# Recognition of a β-hydroxyacyl-ACP dehydratase by a minibinder

The target was a β-hydroxyacyl-ACP dehydratase from Dysosmobacter sp., a member of an enzyme family that removes water from intermediates in fatty acid synthesis. The sequence used may represent one domain of the protein.

Target sequence: MLLIDEVNELIPGQRITATFWVDPAREIFKGHCPGAPVLPGVYTMEATAQATDLVLMTKPAYADKVPLFLGINNVKFRKKILPGDTLEIHAELLSERAKKAIATCKCAVYTAGDLAAETGVTIAMR

The starting design was a helical minibinder of 79 residues.

Starting sequence: QRFRIIIKSKNPKNRAEALLALARALFKLAVSYGGKHRKEYEDILDRARRIYREHPGSEDAVEELARFAREIHRLAKEQ

Predicted structure:
Amino acid sequence: MLLIDEVNELIPGQRITATFWVDPAREIFKGHCPGAPVLPGVYTMEATAQATDLVLMTKPAYADKVPLFLGINNVKFRKKILPGDTLEIHAELLSERAKKAIATCKCAVYTAGDLAAETGVTIAMR
Amino acid sequence: QRFRIIIKSKNPKNRAEALLALARALFKLAVSYGGKHRKEYEDILDRARRIYREHPGSEDAVEELARFAREIHRLAKEQ
């Protein structure tokens, strides 16, 4: 499922700024903690992975390749993310092993101007 | 909700190329998630490729390619 709602800025192969609106009507909020639902961190991580995919897939050398999620690291959740929040997601190329087509992006997630999450996402382009 | 895409190149040809790449990437992601609008995506991409090929330095082409990328993105969100 595509989580990214907008691409606000893109420099192919280098960085992206994207938006994910945490729609309160999403199925993931059905049957969960009534009265104080929070977005599970796996959705935040998936959104950063999709942003990373877009950084790499737009690089010309990777145009015919498919992204394979290899891992996520240095995860920090700094603020609860609630239904109705709009996430501003930044992904920036941190390192790349071009010969093996493996790259890591540094990702940061903001809501209402506050840093809500940080992570590193590693993708192989196959 | 205002949908907008900003590409950070001073060269219109480079901006157009990036927007075409984005449209193609969004198409591939949408199809990998079980795309319902495959023919529509293909039609949009074909028009985008033609615009880029025929007008590769035009600010008008950049505007059209941005619109095509937003349309693919909107369709992908609807499925």

The site had two main parts. One was the target's N-terminal stretch, which ran from a loop at M1 to I4, through a strand at D5 to L10, and on to P12. The other was a helical surface bearing Q50, D53, L54, M57 and T58, with the loop from Y62 to K65 nearby. The binder laid its N-terminal loop along the strand, set helix 1 across both parts, and reached the start of the target chain with helix 3.

All structures and binding outcomes described here came from computation, and none was measured. Each step introduced mutations into the current lead, the best design up to that point, and was judged against it.

## 1. Positions 33 and 49

The first step changed Y to F at position 33 and R to E at position 49, and predicted affinity rose. In helix 1, Y33 had rested against the target's M1 and L2 and hydrogen-bonded to its Q50. F33 gave up that bond but kept the packing, consistent with a spot that needed the ring more than the hydroxyl. Position 49, in helix 2, had no stable contact with the target before or after.

The binder's loop also shifted: R4 and I6 formed backbone hydrogen bonds with the target's V7, while I6 lost its bond to the target's L10 and K8 its salt bridge to E9. Neither mutation could be credited alone, and both were carried forward in the new lead.

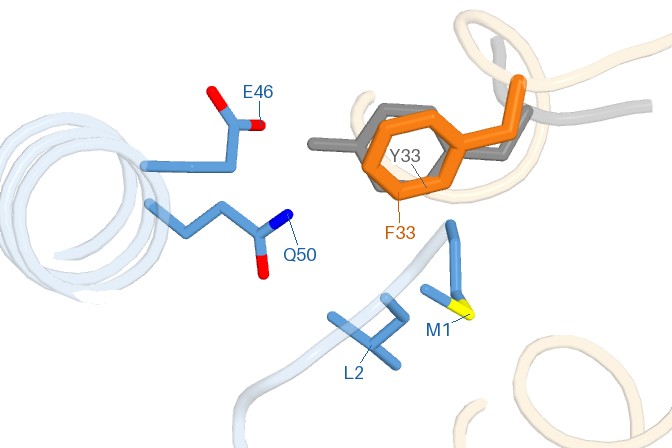
Y to F at binder position 33 near the target's M1, L2, E46 and Q50, with the old side chain gray, the new one orange and target residues blue. Dashes in these pictures mark polar contacts in a single prediction; the text counts only contacts that most of the models share.

## 2. Position 3

Changing F to W at position 3 was predicted to diminish binding. This loop residue had lain across the target's D5, E6 and V7, whereas the larger indole reached only E6. The binder's R4 and I6 lost their backbone bonds to V7, and I6 bonded to the target's N8 and L10 instead. Tryptophan apparently altered how the loop lined up with the strand, and it was not retained.

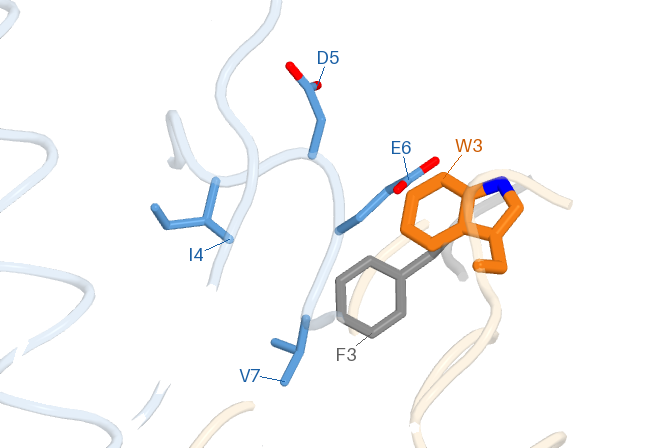
F to W at binder position 3, beside the target's I4, D5, E6 and V7.

## 3. Positions 3 and 26

With F to L at position 3 and L to M at position 26, the design was predicted to bind more weakly. L3 kept contact only with the target's E6. In helix 1, L26 had packed against the target's L54, but the more flexible M26 merely grazed L54 and V7. The binder's L22 also lost V7. Looser packing at either position could have been responsible, and both mutations were dropped.

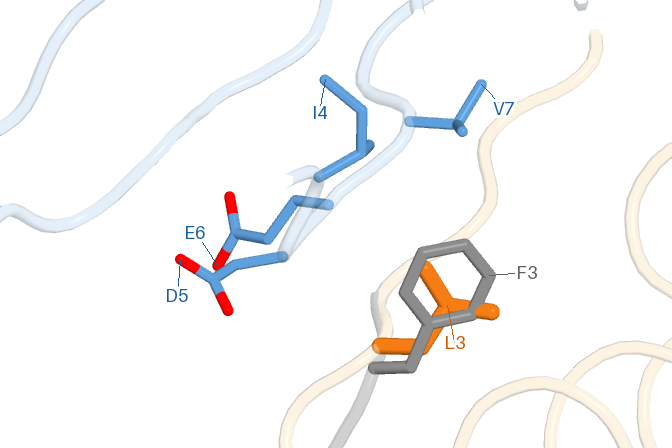
F to L at binder position 3, with target residues I4 through V7.

## 4. Position 18

The mutation of A to F at position 18, in helix 1, had a negative predicted effect. Alanine had sat against the target's P12, and phenylalanine reached L10 as well. However, the binder's I7 lost L10, its L22 lost V7, and its I6 lost the backbone bond to V7. The ring seemed to win its contact by displacing its neighbors, so the lead kept alanine.

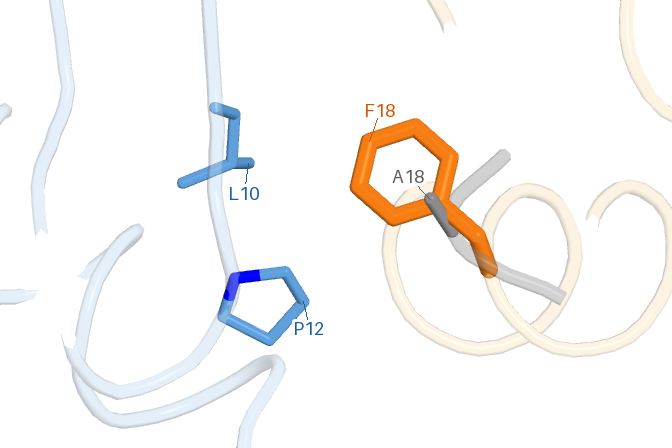
A to F at binder position 18, next to the target's L10 and P12.

## 5. Position 73

Replacing H with F at position 73 was predicted to boost binding. From helix 3, histidine had touched the target's L2 and hydrogen-bonded to the backbone of I4. Phenylalanine could make no such bond, but it packed against L2, I4, D5, E6 and V7. The binder's K77 gained a hydrogen bond to the target's L3 backbone, while its F3 withdrew from D5 through V7.

A nonpolar ring probably suited a surface flanked by leucine, isoleucine and valine better than imidazole did. This design became the current lead.

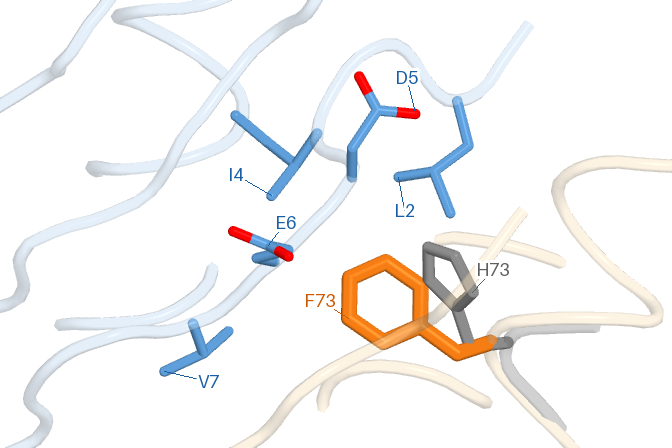
H to F at binder position 73, among the target's L2, I4, D5, E6 and V7.

## 6. Position 6

Predicted affinity fell when I was changed to D at position 6. The isoleucine had packed on the target's N8 while its backbone bonded to V7. Aspartate bonded to L10 instead and lay close to the target's E9, bringing negative charges together. Repulsion and the altered pairing were both plausible costs. Isoleucine, whose β-branched shape favors an extended backbone, stayed in place.

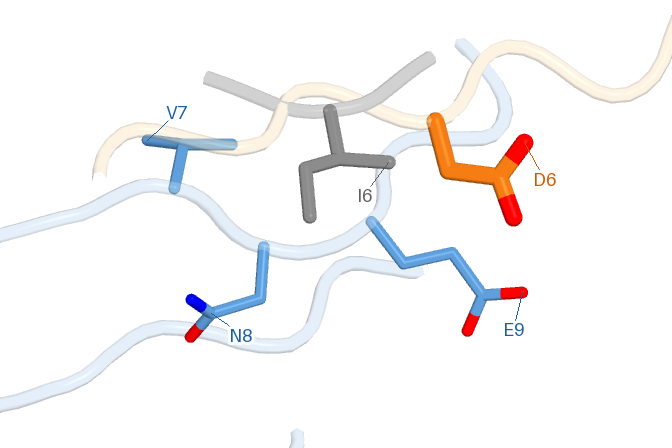
I to D at binder position 6, alongside the target's V7, N8 and E9.

## 7. Position 5

Changing I to F at position 5 sharply reduced predicted binding. I5 had only brushed the target's V7, and F5 packed against it. Yet the binder's R4 and I6 both lost their backbone bonds to that same valine, and R4 left the target's E6. Although a salt bridge returned between the binder's K8 and the target's E9, the bulky ring appeared to cost more in backbone pairing than it added. The lead was unchanged.

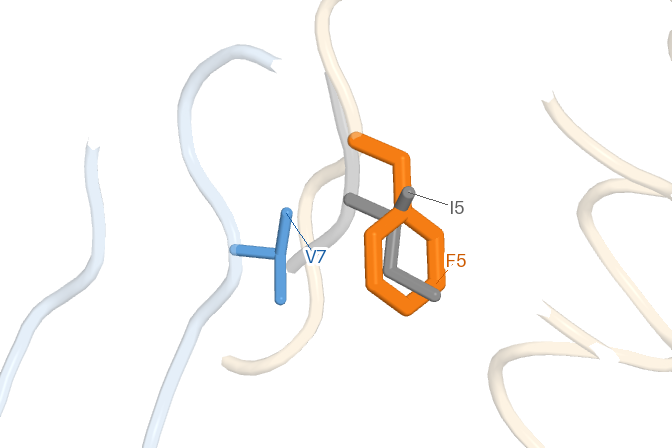
I to F at binder position 5, near the target's V7.

## 8. Positions 4 and 18

This step combined R to D at position 4 with A to K at position 18, and predicted affinity fell steeply. R4 had packed on the target's E6 and paired with the V7 backbone, whereas D4 made only glancing contact with V7 and N8. K18 still touched the target's P12, but the binder's I7 lost L10, as it had with F18. An acid facing an acidic strand and a long side chain in a tight spot were both possible causes. Neither was kept.

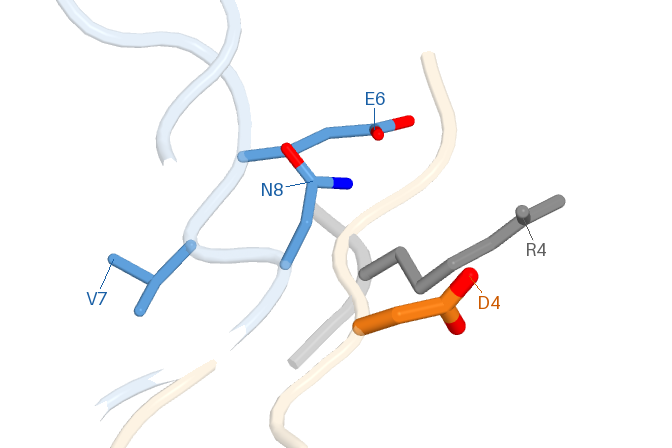
R to D at binder position 4, opposite the target's E6, V7 and N8.

## 9. Position 3

With F to T at position 3, the design was predicted to bind much more weakly. In the current lead, F3 barely reached the target's D5. T3 hydrogen-bonded to the D5 backbone, while the binder's I6 lost its packing on N8. These small changes did not explain so large a loss. Since tryptophan had also fared poorly, phenylalanine may have helped to shape the binder's own loop, and it was retained.

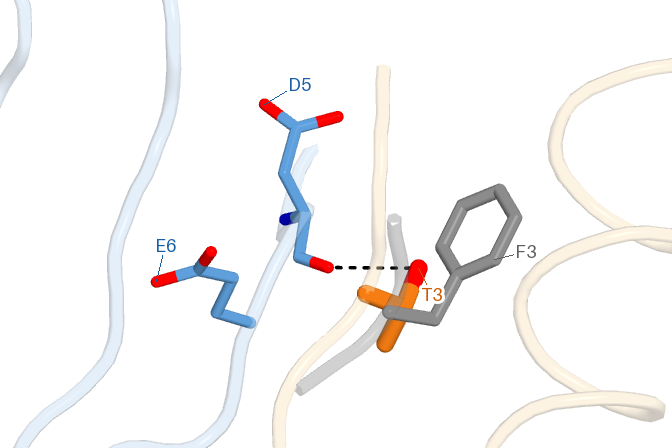
F to T at binder position 3, beside the target's D5 and E6.

## 10. Position 22

The predicted effect of L to F at position 22 was negative. Both side chains reached from helix 1 to the target's V7, L10 and L54, a hydrophobic patch joining strand and helix. With F22, however, the binder's L26 lost L54 and its F73 lost V7. Leucine seemed already to fill the available room, and it remained in the lead.

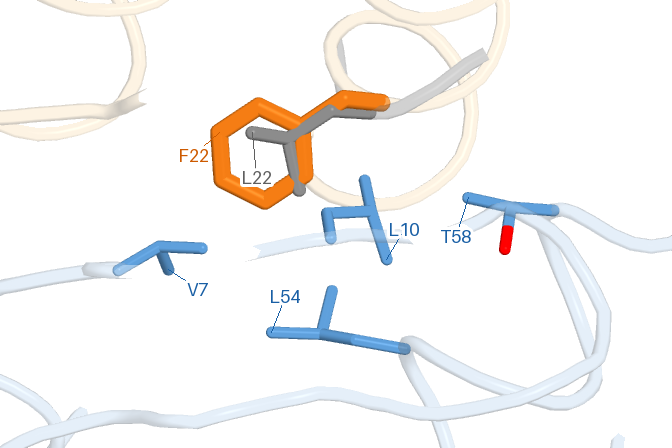
L to F at binder position 22, with the target's V7, L10, L54 and T58.

## 11. Positions 26 and 33

Changing L to R at position 26 together with F to I at position 33 was predicted to diminish binding greatly. L26 had covered the target's L54, and F33 its M1 and L2. The mutant could not be placed reliably on the target, so its contacts were unknown. Burying a charge against leucine would be costly, and isoleucine might not replace a flat ring, but these explanations could not be separated. Both mutations were discarded.

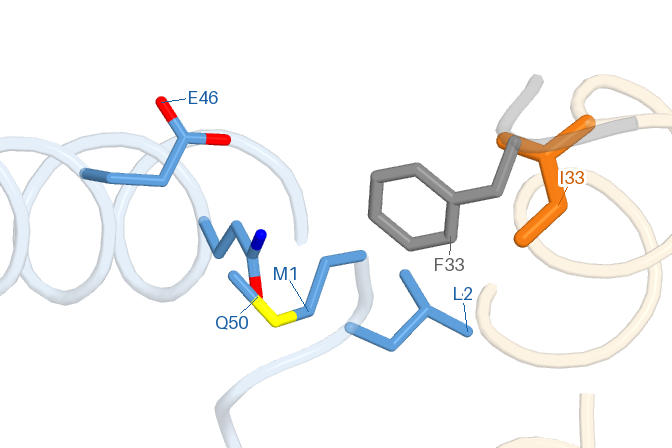
F to I at binder position 33, shown with the target's M1, L2, E46 and Q50.

## 12. Positions 29 and 77

The mutations L to F at position 29 and K to Q at position 77 caused a large fall in predicted affinity. In helix 1, L29 had packed on the target's L2, Q50 and L54, and F29 added D53 and M57. In helix 3, K77 had bonded to the target's L2 and L3 backbone and formed a salt bridge with D5, despite lying near the target's positive R26.

Q77 bonded to the L2 and I4 backbone but could form no salt bridge, and the binder's R2 paired with D5 instead. The binder's L22 also lost V7. Crowding, the missing charge or both may have been responsible, and the lead stood.

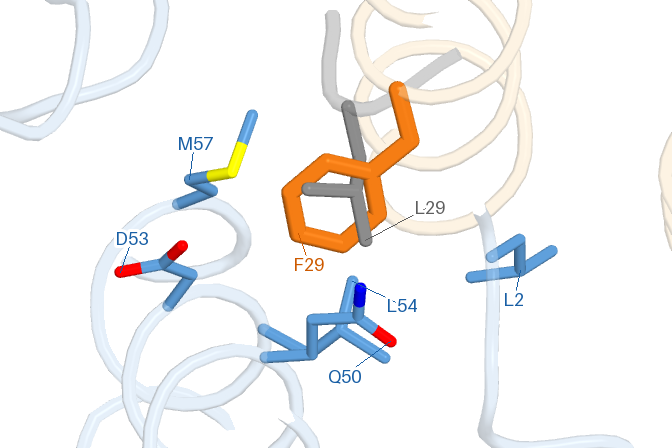
L to F at binder position 29, among the target's L2, Q50, D53, L54 and M57.

## 13. Position 27

When F was changed to E at position 27, predicted binding improved. Neither residue at this helix 1 position made lasting contact with the target, and the only change at the interface was that the binder's A76 left the target's L2. The contacts therefore did not explain the gain. If the position faced solvent, glutamate may have suited it better than an exposed ring. The mutation was carried into the new lead.

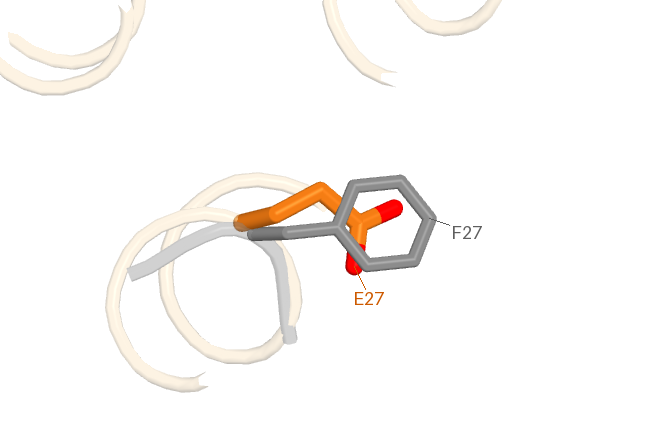
F to E at binder position 27, with no target residue close enough to be drawn.

## 14. Position 73

Changing F to Y at position 73 had a strongly negative predicted effect. Tyrosine kept contact with the target's L2 but lost I4 through V7, and the binder's K77 lost its bond to the L3 backbone. The added hydroxyl probably lacked either room or a bonding partner. Together with the earlier histidine, this suggested a preference for a wholly nonpolar ring, and F73 stayed.

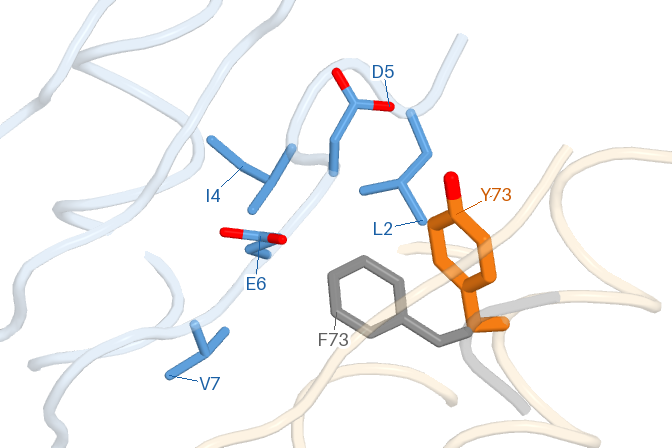
F to Y at binder position 73, near the target's L2, I4, D5, E6 and V7.

## 15. Position 18

With A to L at position 18, predicted binding was reduced. Like phenylalanine, leucine extended beyond the target's P12 to L10, and the binder's I7 and L22 both lost their hold on L10. Every larger residue tried here had been accompanied by the loss of that I7 contact, which pointed to a shortage of space. Alanine was kept.

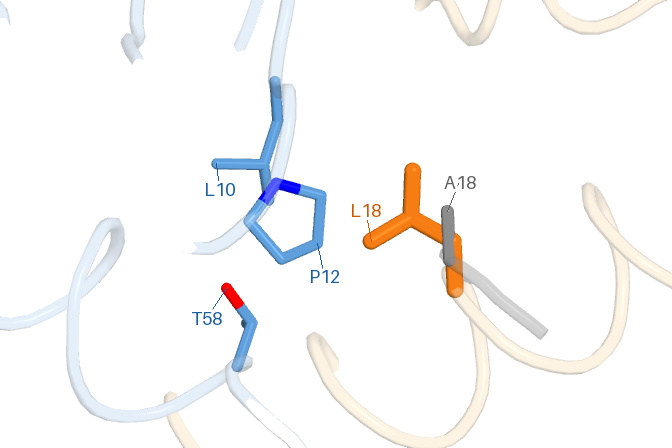
A to L at binder position 18, with the target's L10, P12 and T58.

## 16. Position 25

After a change of A to L at position 25, the design was predicted to bind far more weakly. Alanine in helix 1 had rested on the target's M57, while leucine also reached D53, L54 and P67. Further along the helix, A18 lost the target's P12 and L22 lost V7 and L10. The larger side chain probably acted as a wedge that tilted the helix off its seat, and it was not adopted.

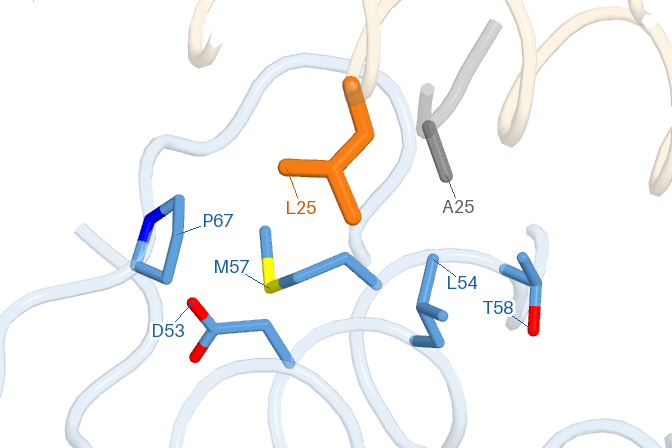
A to L at binder position 25, facing the target's D53, L54, M57, T58 and P67.

## 17. Positions 8 and 21

Combining K to M at position 8 with A to S at position 21 greatly lowered predicted affinity. In the loop, K8 had packed on the target's E9, and M8 touched both E9 and I11. In helix 1, serine lay against the target's T58 as alanine had. The binder's I6 switched its backbone bond from V7 to L10, and its R4 lost contact with E6 and its hydrogen bond to N8. Removing a positive charge beside the acidic strand may have mattered, as may adding a hydroxyl at a close contact. Neither mutation was kept.

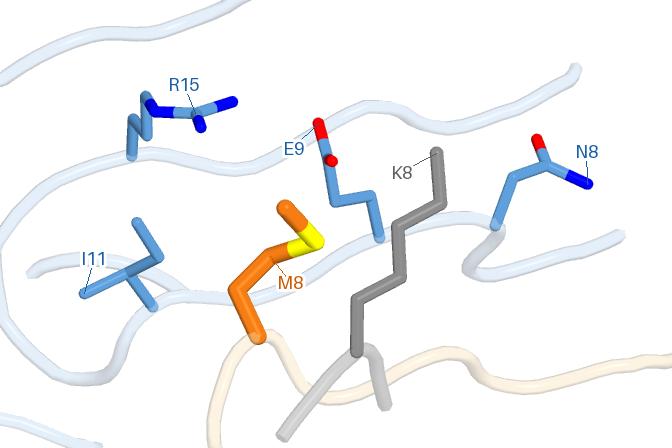
K to M at binder position 8, near the target's N8, E9, I11 and R15.

## The resulting design

The best design was the lead from step 13. It carried F to E at position 27, Y to F at position 33, R to E at position 49 and H to F at position 73. It was predicted to bind far more tightly than the starting design, and its interface was modelled with confidence.

Final sequence: QRFRIIIKSKNPKNRAEALLALARALEKLAVSFGGKHRKEYEDILDRAERIYREHPGSEDAVEELARFAREIFRLAKEQ

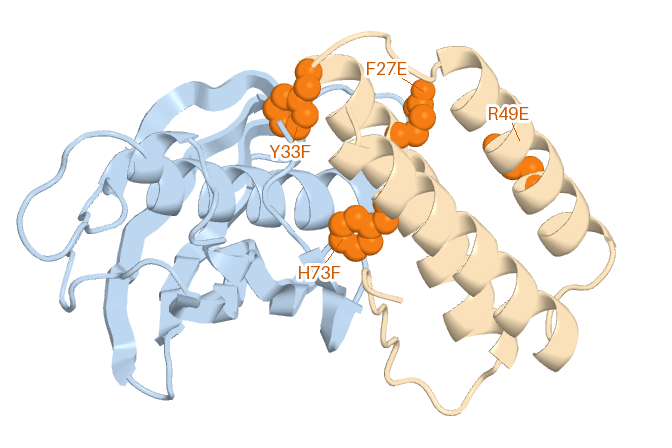
The whole final complex, with the target pale blue, the binder pale orange and the side chains that differ from the start as orange spheres.

## What the predictions favored

Along the target's strand, the predictions favored a binder loop whose R4 and I6 paired with the backbone of V7, supported by F3, I5 and I7. Positive binder residues at 4, 8 and 77 complemented the target's E6, E9 and D5, although each was replaced only alongside another mutation. A salt bridge from K8 to E9 was no sign of success, as it recurred in designs with weaker predicted binding.

At the start of the target chain, the predictions favored phenylalanine at binder position 73, clearly preferring it to histidine or tyrosine, with F33 covering the target's M1 and L2. On helix 1, they favored leucines at 22, 26 and 29 around the target's L54, and alanines at 18, 21 and 25 against its P12, T58 and M57. The evidence was most direct for positions 18, 22 and 25. Away from the interface, glutamate was preferred to phenylalanine at position 27.

The changes to avoid were acids facing the acidic strand, polar groups at position 73, and extra bulk where the fit was already close. Larger side chains often gained contacts of their own while their neighbors lost theirs, and predicted binding fell.